The target is a variant of nucleolar protein NOP52 from Hypocreales, possibly a single domain of it: MAATALPFIRNLASSNSKLRTQSISTLESYLSTRQTLPRDEAQKLWTGLFYALWMSDRARAQQHLADRIASLAPPDAGLESWYASFWEVISRQWSSIDALRLDKFLLLVRRLLAAQVRWAVRSGEFGLVAGVLKC

The starting binder is an antibody Fv: VH: EVQLVQSGAEVKKPGESLKISCKGSGYTFTDYNIGWVRQMPGKGLEWMGFIAVEKGLTNYAPSFQGQVTISADKSISTAYLQWSSLKASDTAMYYCARLEPLWPFESTLSWGQGTLVTVSS VL: DIQMTQSPSSLSASVGDRVTITCRASQSTLDSLAWYQQKPGKAPKLLIYAASNLQSGVPSRFSGSGSGTDFTLTISSLQPEDFATYYCQQQNLFRYTFGQGTKVEIK

The two are predicted to dock like this:
Amino acid sequence: MAATALPFIRNLASSNSKLRTQSISTLESYLSTRQTLPRDEAQKLWTGLFYALWMSDRARAQQHLADRIASLAPPDAGLESWYASFWEVISRQWSSIDALRLDKFLLLVRRLLAAQVRWAVRSGEFGLVAGVLKC
Amino acid sequence: EVQLVQSGAEVKKPGESLKISCKGSGYTFTDYNIGWVRQMPGKGLEWMGFIAVEKGLTNYAPSFQGQVTISADKSISTAYLQWSSLKASDTAMYYCARLEPLWPFESTLSWGQGTLVTVSS
Amino acid sequence: DIQMTQSPSSLSASVGDRVTITCRASQSTLDSLAWYQQKPGKAPKLLIYAASNLQSGVPSRFSGSGSGTDFTLTISSLQPEDFATYYCQQQNLFRYTFGQGTKVEIK
């Protein structure tokens, strides 16, 4: 993790909603330059993003936040790690989603699946999508 | 300096309500989460849950969901742990703790001094 | 939830002894593990964070090691002030769980 990125990415865990939102903006810039993304780093980033979405409490803000999180991606070279890590984190943390939060996480899941399908189509790597669908 | 100061010891009877407090100072209260930890006499530490104090959002450990209420009043930098009807099994030391956000989103705990709650028939 | 199994539950040791305490997680923790020391009547004190990083102000005789699911706290030369109960804690996201504790007693 680059030293200049670390303090603002930690703010994904902040109680303060403005700090969390600023962290997502900075994370977007950070990801856009990452040609390689280690699996453990991607899992840590998704853990922070899971927390940030879990903390959102307004219906319209929830949809916007979920859409914004779903649009985050590294360059295509990092996407396998990025999507694999998403499914690991969402699976691990699923039990922490109560009924009040379910809809925003289902939206995120649908958006991430759609993004992964679009990636598989443009890359010809349909095996990745078939594995997800069998789960 | 960061301090969490908890309310004093309580002696209660089963069926009574109770609200204990944890006042934070030396930092921006709304930037951090506050957690609660139970320690029954002679036993280990048990995570109860936390509150994100800016908006009052809570997460409870499964065994404590519906058993206690965690709340906060950010205007006075104070978090609370509350029972509507105490049981003898609620006798324990209760710690509040500030969640220290560390990379990579691990939280360690900066602890208050504890509040002893004794519930006896 | 990740279950934390700590061993031994207690041990007796003499001043100067090397002491090791282990903690096993039921799933990988991404090395997000902390160690705490608790003396009777006191709040726990952080010793080690992120599996191996020594907290500021903690004596260098304390060290943490391990990764994935298996972690160890080591006291290289036990001192009189180290007789206490030690806890590991999983610290990944809002699922925080503690080990059962290890009481270190004077022999």

The site is mostly helical. VH meets the target's S14–N16 loop and the helix carrying I9 and R10, while VL reaches target Q93 and S96. Both chains contact the target stretch from Q43 to M55, which includes the aromatic residues F50, Y51 and W54.

All structures and outcomes here are computed predictions, with no experiment to confirm them. Binder residues are labelled VH or VL and numbered sequentially along each chain. Each variant is built from and compared with the working design, the best one so far.

Q: Is predicted binding stronger or weaker with VH T30I/D31L/N59H?

A: Much weaker. VH T30 and D31 start out hydrogen bonded to the target's S14–N16 loop, largely through backbone, and VH N59 rests against target W54. The variant cannot be placed with confidence, so its contacts are unknown. Greasy side chains may suit this polar loop poorly, but no swap is tested alone.

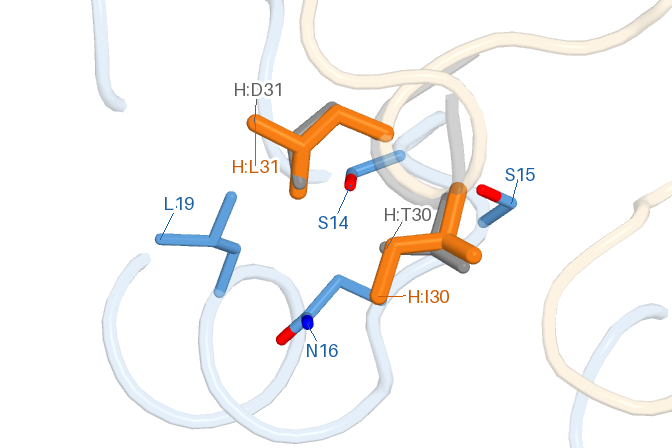
VH D31L and T30I near target S14, S15, N16 and L19, with old side chains gray, new ones orange and target residues blue. Dashes in these pictures mark polar contacts in a single prediction; only those that persist from model to model count as bonds in the text.

Q: Does VH N59F with VL N92H improve modelled binding?

A: No, it makes predicted binding far worse. VH N59 lies against target W54, and VL N92 grazes target T47 and R92. Both swaps install larger rings, so crowding is plausible, though there is no reliable complex to check.

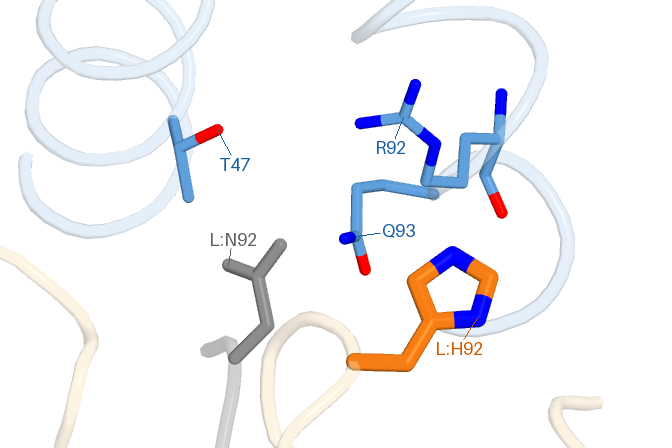
VL N92H overlaid on the working design's pose, beside target T47, R92 and Q93.

Q: Is the VH N33R/P101R/P104R variant predicted to bind more strongly?

A: No, far more weakly. Beforehand, VH N33 hydrogen bonds to target Y51, VH P101 brushes target R10 and A13, and VH P104 leans on target K44. The new arrangement is uncertain. Arginines near target R10 and K44 probably meet repulsion, and losing the prolines may loosen CDR-H3.

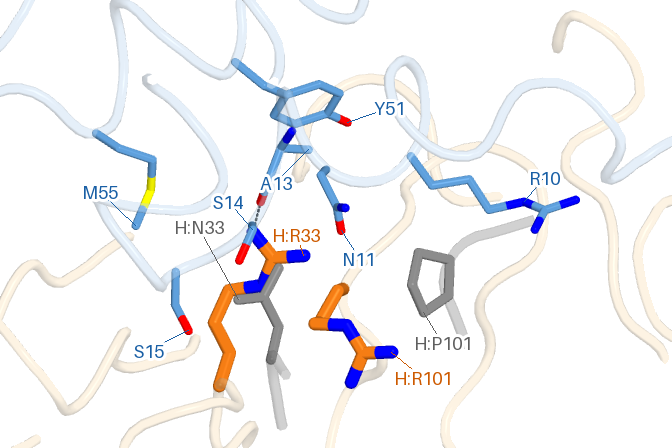
VH N33R and P101R with target R10, A13, S15, Y51 and M55.

Q: What impact does VH E100Q with VL L93N/F94M have on predicted binding?

A: It increases greatly, and this becomes the working design. VH E100 has no stable target contact, whereas the neutral glutamine lightly touches target R10. VL N93 gives up the leucine's packing on target T47, F50, Y51 and Q93, while the flexible VL M94 keeps the phenylalanine's contacts with target F50, Y51, W54 and S96. Elsewhere, VH P101 settles on target A13 and VL R95 bonds to the backbone of target S95, though VH N33 loses its bond to target Y51. The loops may seat better overall, but no single swap can take the credit.

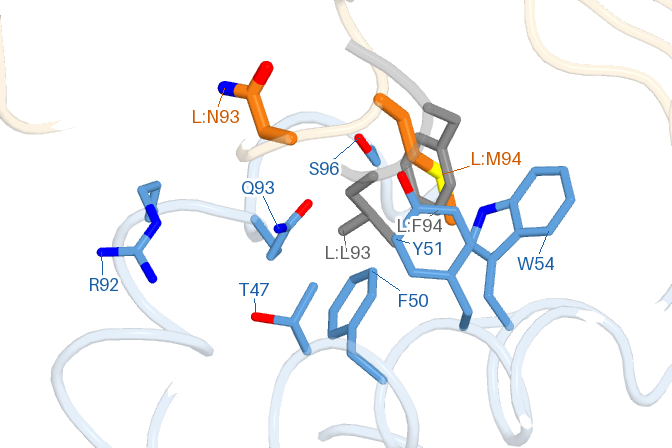
VL F94M and L93N among target F50, Y51, W54, R92, Q93 and S96.

Q: Would VH Y32V/L57V be a step backward?

A: Yes, predicted binding worsens. VH position 32 only skims target S15 with either residue. At VH 57, packing shifts from target M55 and D57 to W54 and M55, and VH F50 loses its contact with target W54. That lost aromatic contact may matter, but other contacts appear, leaving the cause unclear.

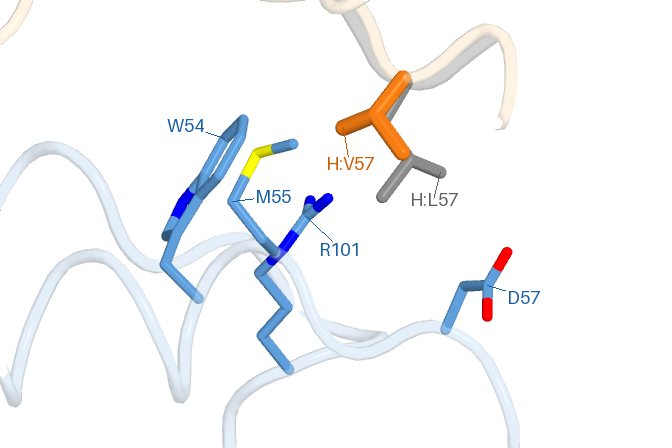
VH L57V beside target W54, M55, D57 and R101.

Q: Which word fits the modelled binding of VH T30P with VL D31S, stronger or weaker?

A: Weaker, by a wide margin. Proline, which has no backbone NH, keeps the VH 30 bond to target S15 but loses the backbone bond to target N16. Serine at VL 31 reduces a salt bridge with target K44 to a glancing touch. Either polar loss could be costly.

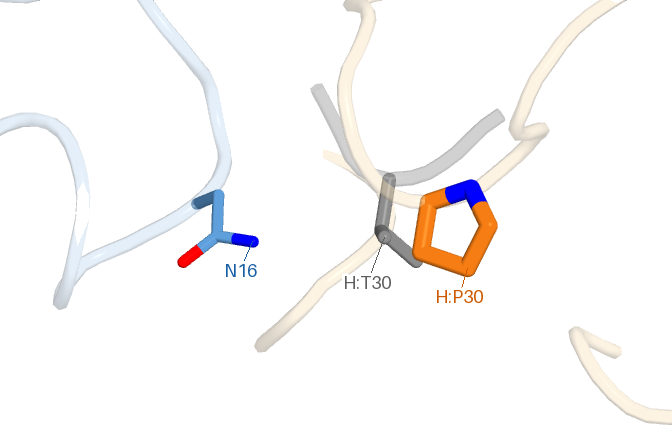
VH T30P beside target N16.

Q: Does VH Q100S with VL D31E improve predicted binding?

A: No, it makes it far worse. The shorter VH S100 loses the light contact with target R10. VL E31 keeps the negative charge but not the salt bridge to target K44, which suggests that side-chain length matters there as well as charge.

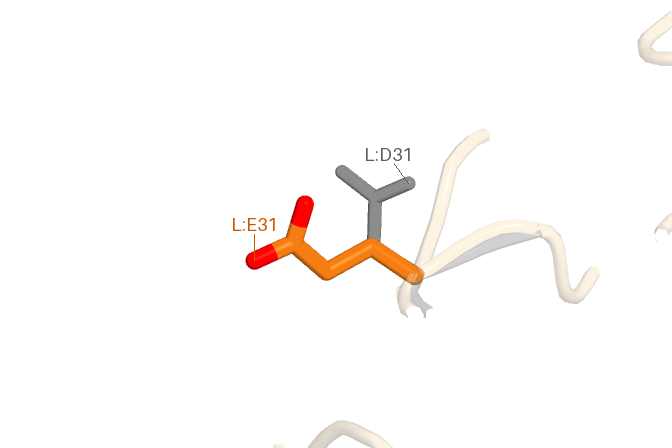
VL D31E with the old binder overlaid on the new pose and no target residue close enough to draw.

Q: Is VH W103P/P104S expected to bind more strongly?

A: No, much more weakly. VH W103 spreads its broad ring over target T4, I9 and K44, while VH P104 just reaches target R10. The variant has no trustworthy placement. Removing the ring and shifting the proline may both shrink the contact surface and reshape CDR-H3.

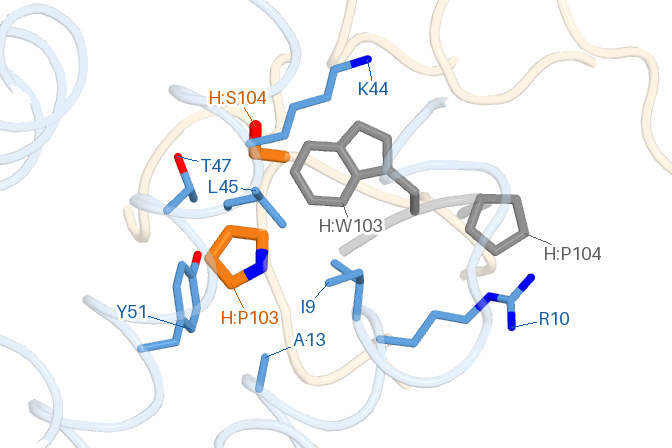
VH W103P and P104S overlaid on the working design's pose, near target I9, R10, A13 and K44.

Q: How does VH F50Y/L102R affect computed binding strength?

A: It falls sharply. VH F50 sits against target W54, and VH L102 fits against target A13, T47 and G48. The new contacts cannot be read with confidence, but a long, charged arginine seems ill suited to that patch of small, uncharged residues. The added tyrosine hydroxyl may also contribute.

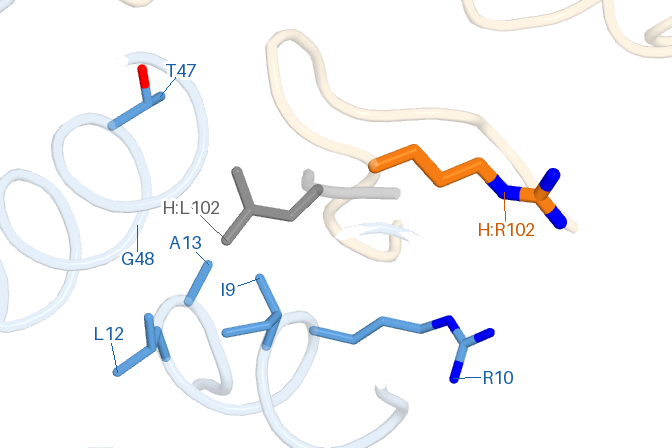
VH L102R overlaid on the working design's pose, among target I9, R10, A13, T47 and G48.

Q: Would VL L30S/N92R set this binder back?

A: Yes, predicted binding worsens greatly. VL L30 contacts target Q43, and VL N92 now lies against target R92 while its backbone bonds to target Q93. No dependable complex emerges. Serine offers less packing surface, and arginine would put like charge beside target R92.

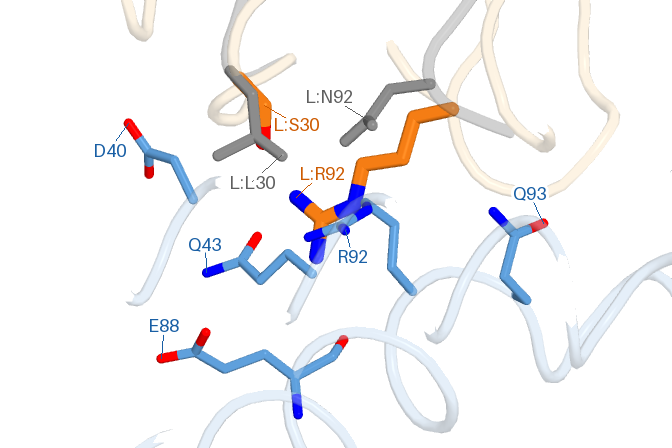
VL N92R and L30S overlaid on the working design's pose, near target Q43, R92 and Q93.

Q: Stronger or weaker: what is the prediction for VH T58S/P101T?

A: Much weaker. VH 58 grazes target W54 either way. VH P101 nestles against target A13 and Y51, whereas threonine meets target R10 instead. VH T30 also loses its backbone bond to target N16, and VH E54 its packing on target S17. The rigid proline may help position the wider interface.

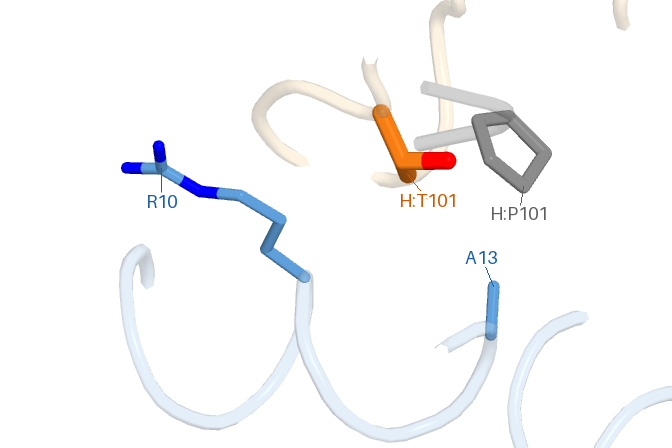
VH P101T near target R10 and A13, with the old binder overlaid on the new pose.

Q: Does VL L30T/N93L/M94F improve modelled binding?

A: No, it makes it far worse. VL T30 only brushes target Q43, where leucine packs. VL L93 and F94 recover their starting contacts around target F50 and Y51, yet VH F50 leaves target W54 and VH E54 loses a hydrogen bond and packing with target S17. Extra local packing may come at the expense of the overall fit.

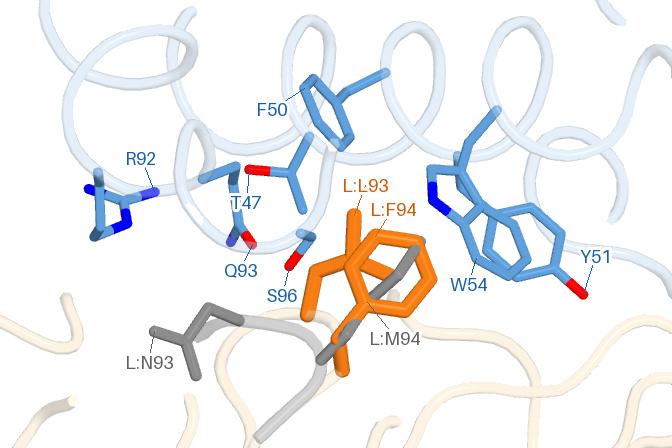
VL M94F and N93L among target T47, F50, Y51, W54, Q93 and S96.

Q: Is the VH V53T/L57A variant predicted to bind more strongly?

A: Yes, and it becomes the working design. Threonine, similar in shape to valine, keeps the VH 53 backbone bond to target S15 and adds a bond through its hydroxyl. The small VH A57 rests on target W54 instead of M55 and D57. Either swap could help. Since VH L57V fares worse alongside VH Y32V, shortening this side chain is no guarantee.

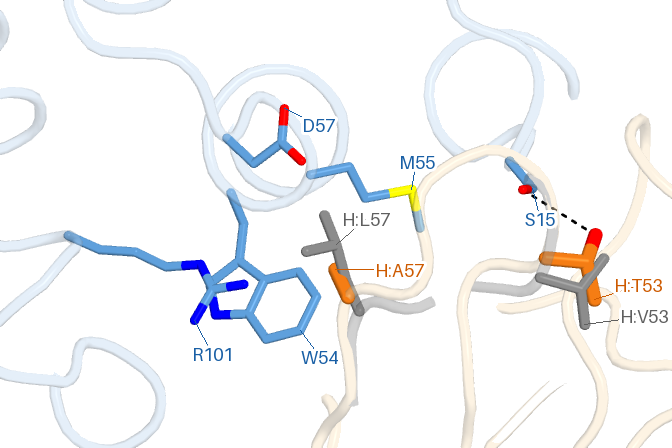
VH L57A and V53T with target S15, W54, M55 and D57.

Q: What does VH W103S with VL Y96F do to predicted binding?

A: It decreases. VH W103, now lying against target A5, gives way to a serine that only skims target T4, R10 and A13. VL F96 lacks the hydroxyl that lets tyrosine bond to target Y51 and has no lasting target contact. Both losses plausibly contribute.

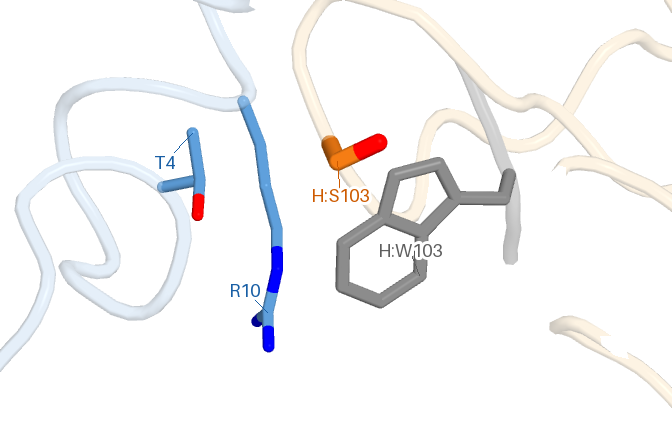
VH W103S near target T4 and R10, with the old binder overlaid on the new pose.

Q: Would VH E54N/F105W be a step backward?

A: Yes, a large one in predicted binding. VH E54 hydrogen bonds to target S15 and to both the backbone and side chain of target S17, while the shorter, neutral asparagine merely rests on S15. VH 105 trades a faint touch on target R10 for packing on target T47, and VH Q100 and L102 lose their packing on target R10 and A13, respectively. The lost hydrogen bonds are a likely cause, though the larger ring may also disturb CDR-H3.

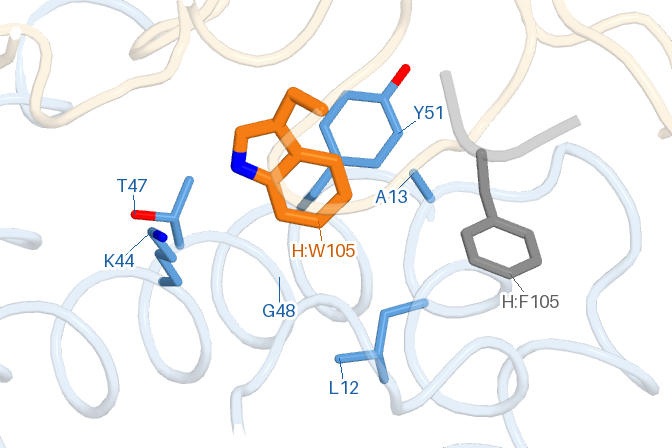
VH F105W near target A13, K44, T47 and Y51, with the old binder overlaid on the new pose.

Q: Is predicted binding stronger or weaker for VH N33Y with VL N92G?

A: Stronger, and the working design takes both swaps. VH N33 only grazes target A13, S15 and M55, whereas tyrosine bonds to the backbone of target A13 and packs against target S15, Y51 and M55, apparently filling a gap. VL G92 keeps the backbone bond to target Q93, and its lack of a side chain may make room for VL S28 and N93, which now engage target R92. VH Q100 gains a bond to the backbone of target R10, while VH T53 loses its side-chain bond to target S15.

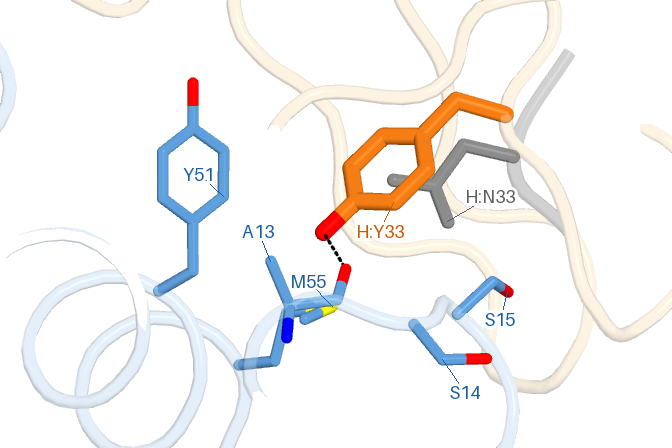
VH N33Y among target A13, S14, S15, Y51 and M55.

The best design overall carries VH N33Y/V53T/L57A/E100Q and VL N92G/L93N/F94M. Its interface is modelled with confidence, and it is predicted to bind far better than the start.

Its sequence is: VH: EVQLVQSGAEVKKPGESLKISCKGSGYTFTDYYIGWVRQMPGKGLEWMGFIATEKGATNYAPSFQGQVTISADKSISTAYLQWSSLKASDTAMYYCARLQPLWPFESTLSWGQGTLVTVSS VL: DIQMTQSPSSLSASVGDRVTITCRASQSTLDSLAWYQQKPGKAPKLLIYAASNLQSGVPSRFSGSGSGTDFTLTISSLQPEDFATYYCQQQGNMRYTFGQGTKVEIK

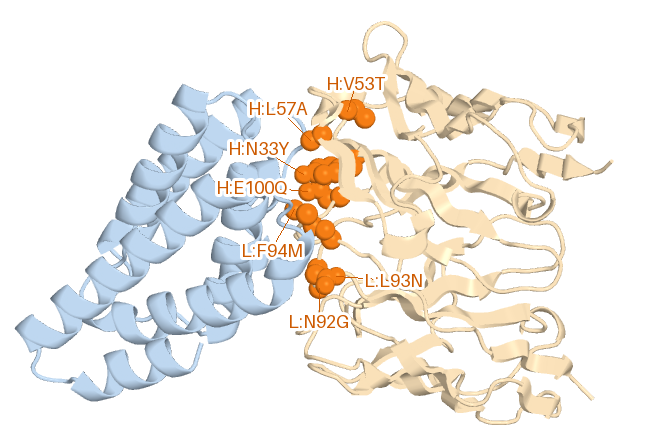
The whole final complex, with the target pale blue, the binder pale orange and side chains that differ from the start as orange spheres.

Because every swap comes with others, what this target wants at each position remains an inference. Along target S14–S17, the predictions favor hydrogen-bonding partners: VH T30, D31, T53 and E54. Around target A13, Y51 and W54, they favor fitted nonpolar surface from VH F50, P101 and L102 and VL M94, with tyrosines that also hydrogen bond at VH 33 and VL 96. They further favor a neutral amide at VH 100 by target R10, a tryptophan retained at VH 103, an aspartate at VL 31 for target K44, and compact residues at VL 92 and 93 by target R92 and Q93.

The predictions argue against arginines near target R10, K44 or R92, rings at VH 59, replacing the CDR-H3 prolines, and giving up the hydrogen bonds to target S14–S17.